Q: A single tryptophan marks one edge of a largely helical site on the target, a HepT-like domain-containing protein from unclassified Candidatus Altiarchaeales. The binder is a 67-residue minibinder.

Target sequence: MLNDAKELLEKKDNTPGFVETRAAGSILHDFYCGVEKIFERIAVNVDENLPAGESWHADLLVQMADPWKDVRGEVITTEFMSTLKEYMRFRHLFRHIYGFELKWGRFRHLFLRLEHTFKELRSEIEKFLEEF

Starting binder: MLRRRARAARKAIVELSDRPLAVIRADPKNDPEAREVRGAHRRAIERFVDLIDERLDEKLARRRRRR

Structure prediction before any mutation:
């Protein structure tokens, strides 16, 4: 079922319409909002340091990939940080899309792999909590 | 509690993954199923966040007592 759905979505003639594309984008947006909430709580309650400034979203993600002052080990791996950066960048564009056309081809890979990304997020967070 | 809420969140994500054509084909304005799938995903994420928050609070409380 999942593989069949992925194959159908990958065919050129199966491009979703405007409303469907917006719905998929909203799902990706909500996912990264959840990711960021988790990281903000760790930053505030464990690190006692929440990044500020124009690049705080990216700085927070980097902070989670690094050990913190003998308080904790990394929350996520550097490799997973790179994956999450793709979702973060999409959310930024999605929020500020007046003048931005949401194009399925630009973000379909994020949507198609979302289940895998969530499983990895859960795995890395659970590992962090077990070791903390 | 963590495993139960993580399982619920995983189930919602798997359901979305198993029905991407339904999400893509649906007009959210005119299709309650598409609206429900998006709502289910949002609620699953919120539950996972709440669960992590509870676990974090428990861990922090234990560390304070050891000091």
């Amino acid at each position: 079922m999942l593989n069949d759905a992925k194959e159908l979505l990958e065919k050129k003639d199966n491009t979703p319409g405007f409303v469907e594309t917006r719905a998929a984008g909203s799902i990706l947006h909500d996912f990264y909002c959840g990711v960021e909430k988790i990281f903000e709580r760790i930053a505030v309650n464990v690190d006692e340091n929440l990044p500020a400034g124009e690049s705080w979203h990216a700085d927070l993600l980097v902070q989670m990939a690094d050990p913190w002052k003998d308080v904790r080990g990394e929350v996520i791996t550097t490799e997973f940080m790179s994956t999450l950066k793709e979702y973060m960048r999409f959310r930024h564009l999605f929020r500020h899309i007046y003048g931005f056309e949401l194009k399925w081809g630009r973000f379909r890979h994020l949507f198609l792999r979302l289940e895998h990304t969530f499983k990895e997020l859960r795995s890395e967070i659970e590992k962090f909590l077990e070791e903390f | 509690m963590l495993r139960r809420r993580a399982r619920a969140a995983r189930k919602a994500i798997v359901e979305l993954s198993d029905r991407p054509l339904a999400v893509i084909r649906a007009d959210p304005k005119n299709d309650p199923e598409a609206r429900e799938v998006r709502g289910a995903h949002r609620r699953a994420i919120e539950r996972f966040v709440d669960l992590i928050d509870e676990r974090l609070d428990e861990k922090l409380a234990r560390r304070r007592r050891r000091r």

What is the evidence here?

A: Every structure and binding outcome comes from a prediction model, and none is measured. The binder meets the target with two helices and the loop between them. Each candidate is built on the running best and compared with it.

Q: Does the H41F variant weaken or strengthen the predicted association with the target?

A: Strengthens it. The histidine, in the binder's second helix, lies against target I27 and F31. Phenylalanine keeps both and also reaches target L114, although binder I24 loses target L9. A fully nonpolar ring probably suits this greasy patch better than a polar one. H41F enters the running best.

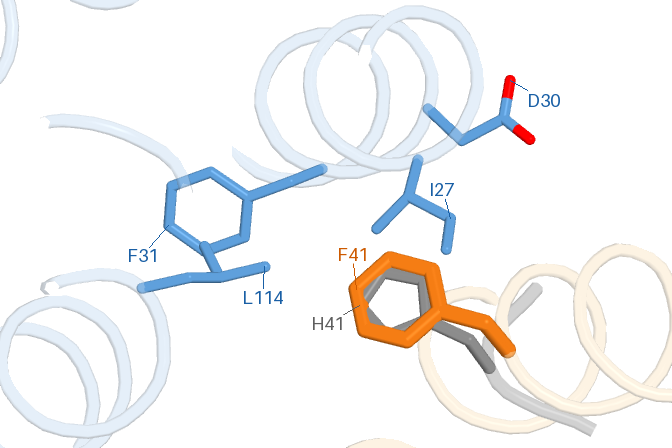
H41F beside target I27, D30, F31 and L114, with the old side chain gray, the new one orange and target residues blue. In every panel, a dashed line is a polar contact in that particular model; the text goes by what most predictions agree on, which may be fewer bonds.

Q: What is your best estimate for R55G: does it strengthen, weaken or preserve binding?

A: Weakens it greatly, by this estimate. The arginine, further along the second helix, rests on target L129. With glycine, the model cannot place the binder reliably. Glycine removes the side chain and tends to loosen helices, and either effect could be responsible. R55 stays.

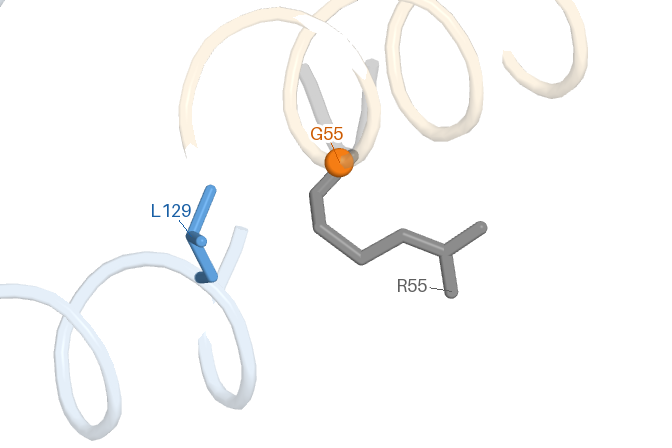
R55G beside target L129.

Q: Pick the word for the predicted binding of I24V+A26S: stronger or weaker?

A: Weaker. Binder I24, in the first helix, sits against target A23, A24 and F111, while binder A26, in the loop, brushes target V19, E20 and A23. The valine and serine each only graze target E20, and binder L56 loses target V46. Thinner nonpolar contact may be the cost, but this candidate alone cannot separate the swaps. Neither is kept.

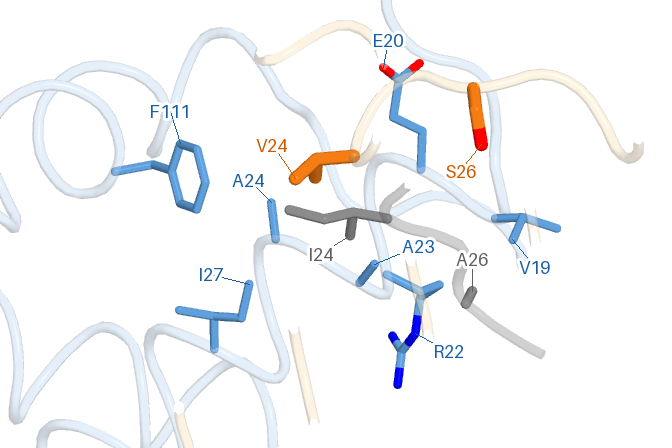
I24V+A26S with target V19, E20, R22, A23, A24, I27 and F111.

Q: Is L21Y expected to be affinity-enhancing or affinity-reducing?

A: Expected to be reducing. The first-helix leucine makes only glancing contact with target L9, and tyrosine does no more with target L112. Binder L56 again loses target V46. The larger, more polar side chain seems to find nothing useful, though such faint contacts hardly explain the drop. L21 stays.

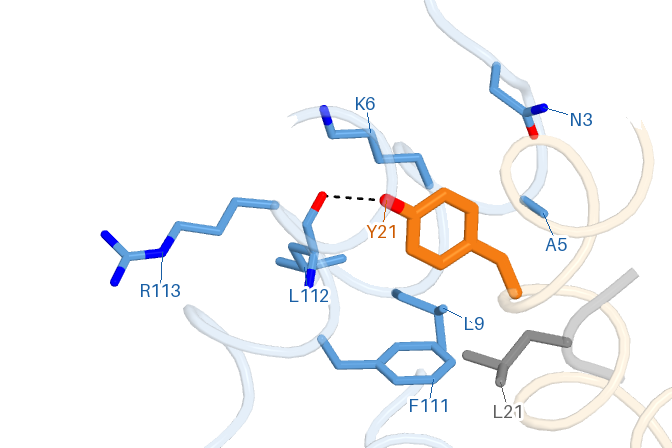
L21Y with target N3, A5, K6, L9, F111, L112 and R113.

Q: Would I24V alone help or hurt the modelled interaction?

A: Neither, really. The shorter valine trades target A23, A24 and F111 for target E20, and binder I52 loses target L129. Since this is tolerated, the earlier decline probably comes from A26S or from the combination. The running best keeps I24.

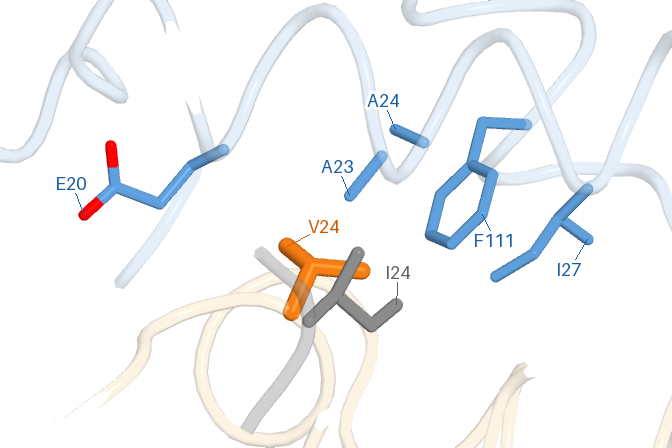
I24V with target E20, A23, A24, I27 and F111.

Q: Which direction does predicted binding move with L56Y?

A: Sharply downward. This second-helix leucine nestles against target I42 and V46, and with tyrosine no dependable complex emerges. A broad, rigid ring may not fit where a compact aliphatic side chain does. The swap is dropped.

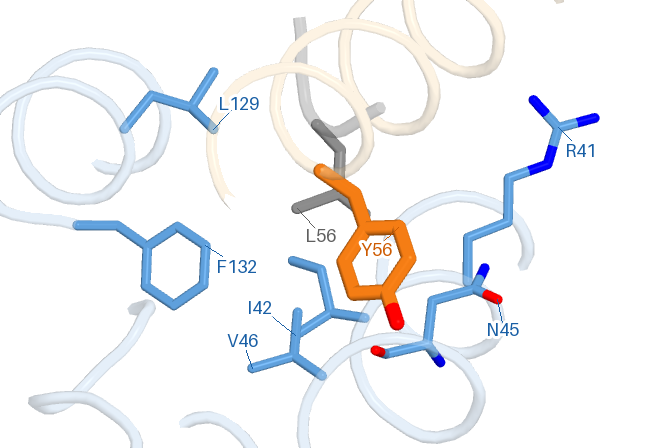
L56Y laid onto the earlier design's pose, with target R41, I42, N45, V46, L129 and F132.

Q: Does D18R+D31P weaken or strengthen the computed association?

A: Strengthens it. Neither aspartate has a lasting contact with the target. The new first-helix arginine lies along target E115 and forms a salt bridge with it, despite the positive target K119 nearby. The proline, at the start of the second helix, makes no consistent contact. The binder also settles differently: its R42 gains contact with target D30, while its R38 loses target A23 and its L56 loses target V46.

The salt bridge is an appealing explanation, but proline can steady the start of a helix, and neither swap is isolated. Both join the running best.

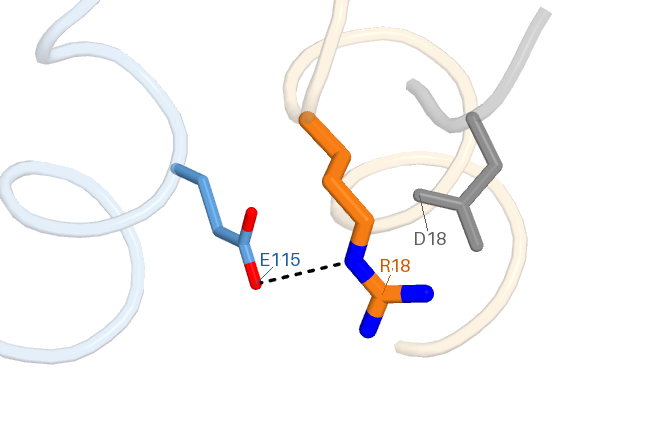
D18R beside target E115, with the old binder laid onto the new pose.

Q: By your best estimate, does L56K strengthen, weaken or preserve binding?

A: Weakens it severely, by this estimate. Here the leucine leans on target R41 and I42, and the lysine variant has no trustworthy placement. Lysine would bring a positive charge next to an arginine and a nonpolar surface. Together with the tyrosine result, this suggests the position needs both modest size and nonpolar character. L56 stays.

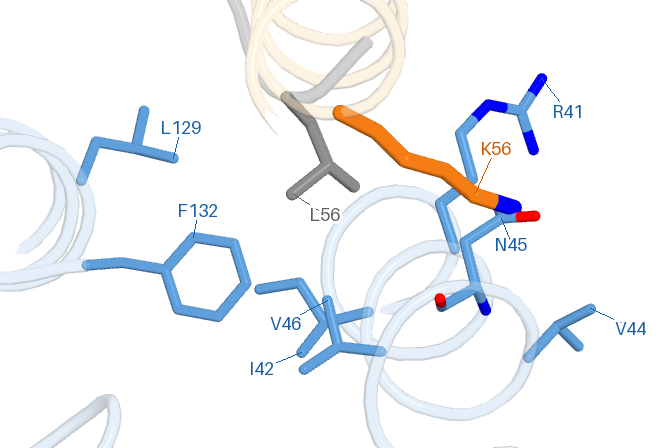
L56K laid onto the earlier design's pose, with target R41, I42, V44, N45, V46, L129 and F132.

Q: Stronger or weaker: which describes the predicted binding of L21F?

A: Neither; about equal. The leucine now just skims target F111. Phenylalanine makes fuller contact with that ring, while binder L60 loses target N45. A ring is therefore tolerated here. Tyrosine's hydroxyl may have been its drawback, though that swap was made on an earlier design. The running best is unchanged.

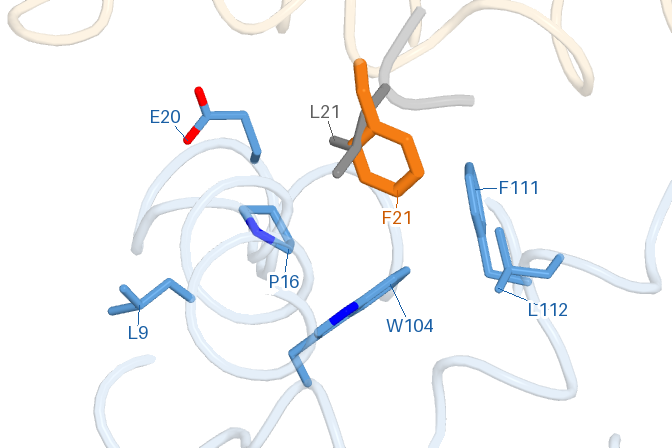
L21F with target L9, P16, E20, W104, F111 and L112.

Q: Is R19E expected to enhance or reduce affinity?

A: Expected to do neither. At this first-helix position, neither arginine nor glutamate holds on to any target residue, which probably explains why even a charge reversal goes unnoticed. It is not carried forward.

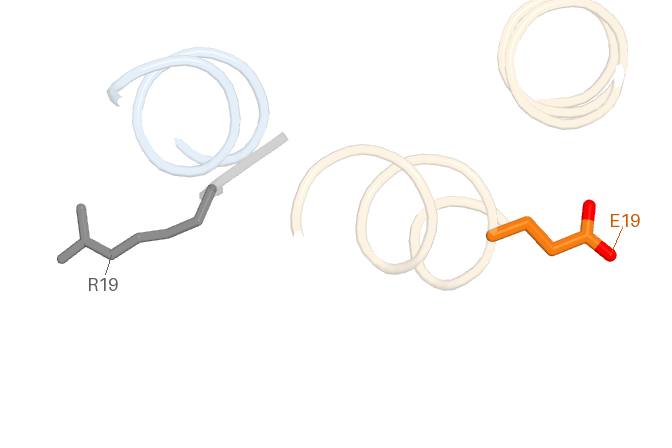
R19E with the old binder laid onto the new pose and no target residue close enough to draw.

Q: Would V49Y help or hurt the predicted interaction?

A: Hurt, and badly. The valine, midway along the second helix, fits against target G34 and I38. With tyrosine, the model finds no convincing arrangement. Glycine has no side chain, so it lets the helices approach closely, probably leaving too little room for a large ring. V49 stays.

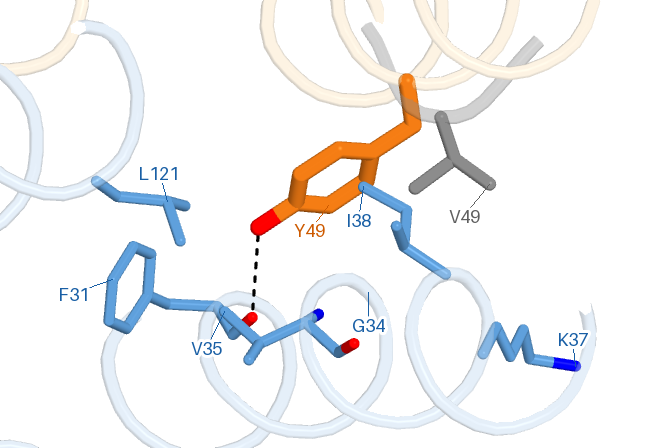
V49Y with target F31, G34, V35, K37, I38 and L121.

Q: Which way does modelled binding move with R19Q?

A: Nowhere; it stays flat. Glutamine, like the arginine it replaces, stays out of regular contact with the target. Positive, negative and neutral side chains all fare alike here, as expected away from the interface. R19 remains.

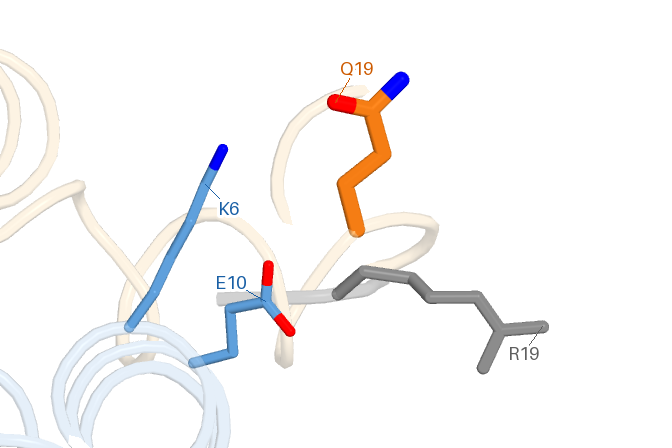
R19Q with target K6 and E10.

Q: Does R10L+D53R weaken or strengthen the predicted association?

A: Weakens it. Binder R10, in the first helix, touches target R122 despite their matching charges, and leucine contacts target F118 instead. Binder D53, in the second helix, forms a salt bridge with target R41. Arginine there still touches that residue but sets positive against positive. Binder R42 also loses target D30. Turning attraction into repulsion is the likelier cause, although the swaps are not tested separately. Both are discarded.

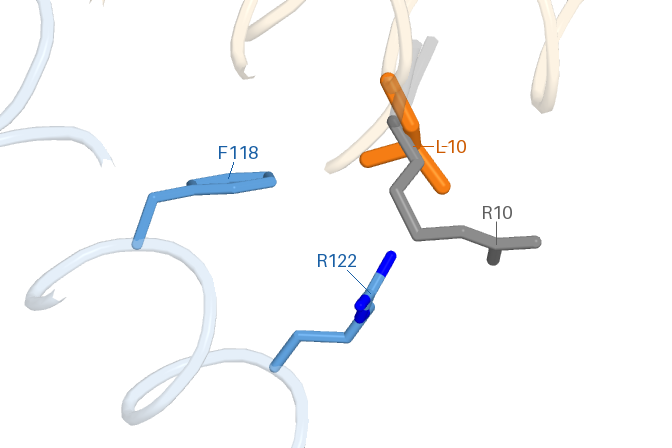
R10L beside target F118 and R122.

Q: Can you estimate whether K59Y strengthens, weakens or preserves binding?

A: Weakens it drastically, by this estimate. Late in the second helix, the lysine donates a hydrogen bond to the backbone of target L129 and lies against F132, the target's last residue. The tyrosine variant yields no reliable complex. A stiff ring presumably cannot follow the slim lysine's path to that backbone. K59 stays.

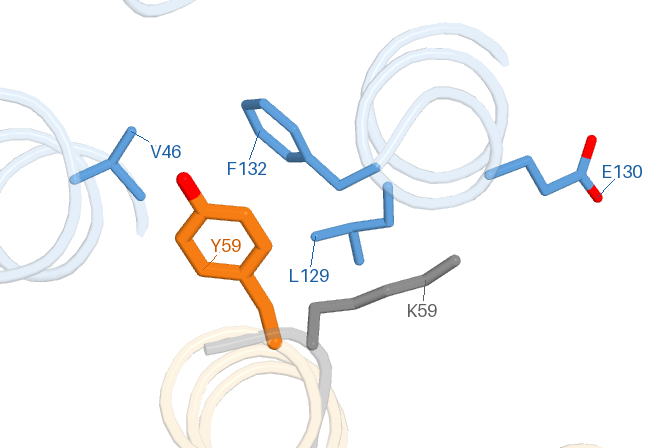
K59Y with target V46, L129, E130 and F132.

Q: And for K59Q, is predicted binding stronger or weaker?

A: Neither; about equal. Glutamine keeps both the hydrogen bond to the target L129 backbone and the contact with target F132. Elsewhere, binder R25 gains target N14 and binder L56 gains target L129. The position seems to need a slender, flexible hydrogen-bond donor, with charge optional. The running best retains lysine.

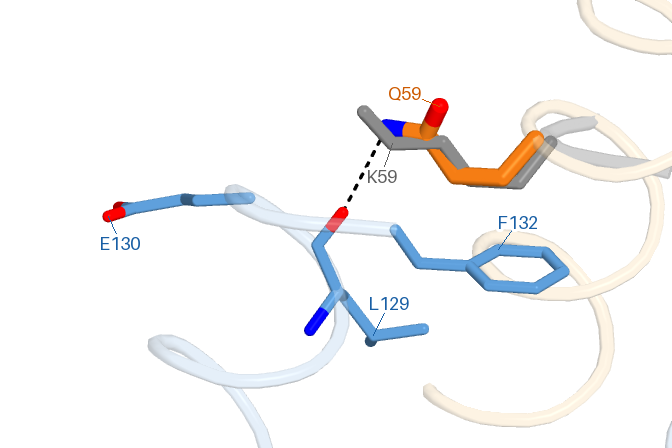
K59Q with target L129, E130 and F132.

Q: Is P20M expected to be affinity-enhancing or affinity-reducing?

A: Expected to be strongly enhancing. The first-helix proline contacts only target F111. Methionine keeps that contact and extends across target A23, A24 and I27. Binder R10 also gains target F118, while binder K29, in the loop, meets target P16 and hydrogen-bonds to the backbone of target T15.

A long, flexible, nonpolar side chain probably fills space left open above the two small alanines, and removing proline may also relax the helix. P20M goes into the running best.

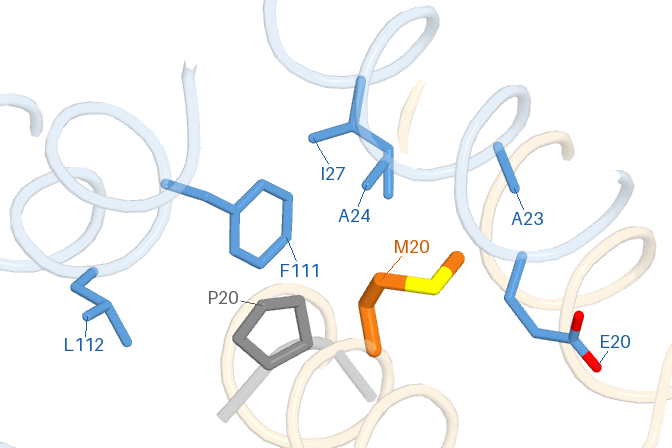
P20M with target E20, A23, A24, I27, F111 and L112.

Q: Would S17Y help or hurt the computed interaction?

A: Neither, really. The first-helix serine lightly brushes target F111, L114 and E115. Tyrosine presses against all three and hydrogen-bonds to the backbone of target F111 and L112. Binder L56 regains target V46, but binder F41 loses target L114 and binder I45 loses target D30. The gains and losses may cancel, and the swap is not kept.

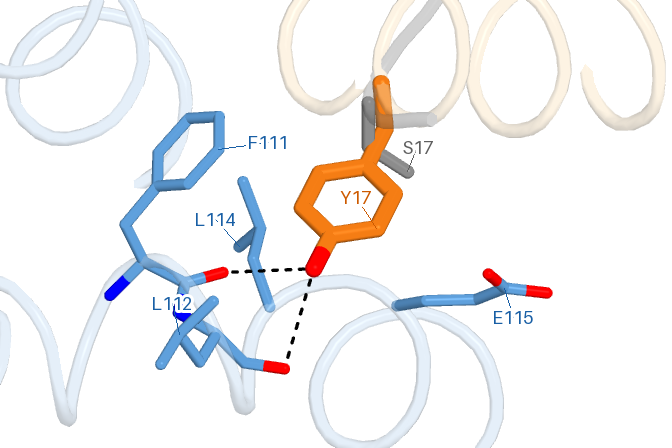
S17Y with target F111, L112, L114 and E115.

Q: Which design comes out best overall?

A: The one carrying D18R+P20M+D31P+H41F. It is predicted to bind far better than the starting binder, and its interface is modelled with confidence.

Final binder: MLRRRARAARKAIVELSRRMLAVIRADPKNPPEAREVRGAFRRAIERFVDLIDERLDEKLARRRRRR

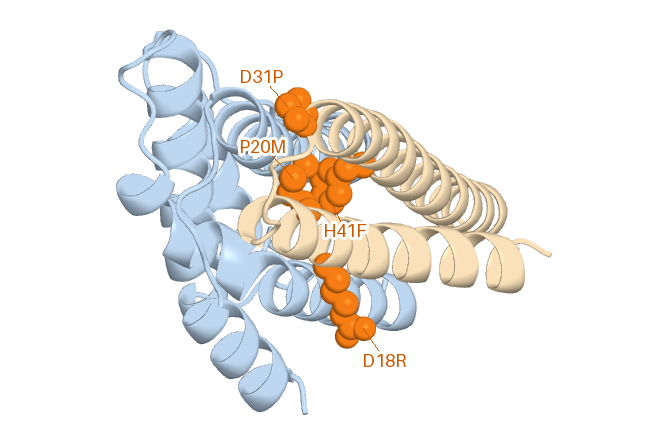
The whole final complex, with the target pale blue, the binder pale orange and side chains that differ from the start as orange spheres.

Q: What does this target want from a binder?

A: The predictions favor good nonpolar coverage around target I27: a long, flexible methionine at binder position 20, reaching target A23, A24 and F111, and phenylalanine at position 41, reaching target F31 and L114. Further along the second helix, they favor compact nonpolar side chains, with binder V49 against target G34 and I38, and binder L56 against target R41 and I42. Binder I13, F48 and I52 add contact around target F118, I38 and I125, though none is tested by a swap.

Among polar residues, they favor binder R55 over target L129 and a slim donor, lysine or glutamine, at position 59 for that residue's backbone. Binder R18 opposite target E115, alongside binder P31, and binder D53 opposite target R41 also look favorable, although that evidence comes from paired swaps. Binder position 19 tolerates varied charges, and the extra contacts of binder Y17 or F21 bring no predicted gain.

The predictions argue most strongly against tyrosine at binder positions 49, 56 and 59, lysine at 56 and glycine at 55. They also disfavor tyrosine at 21 and, less certainly, serine at 26 and a positive charge at 53.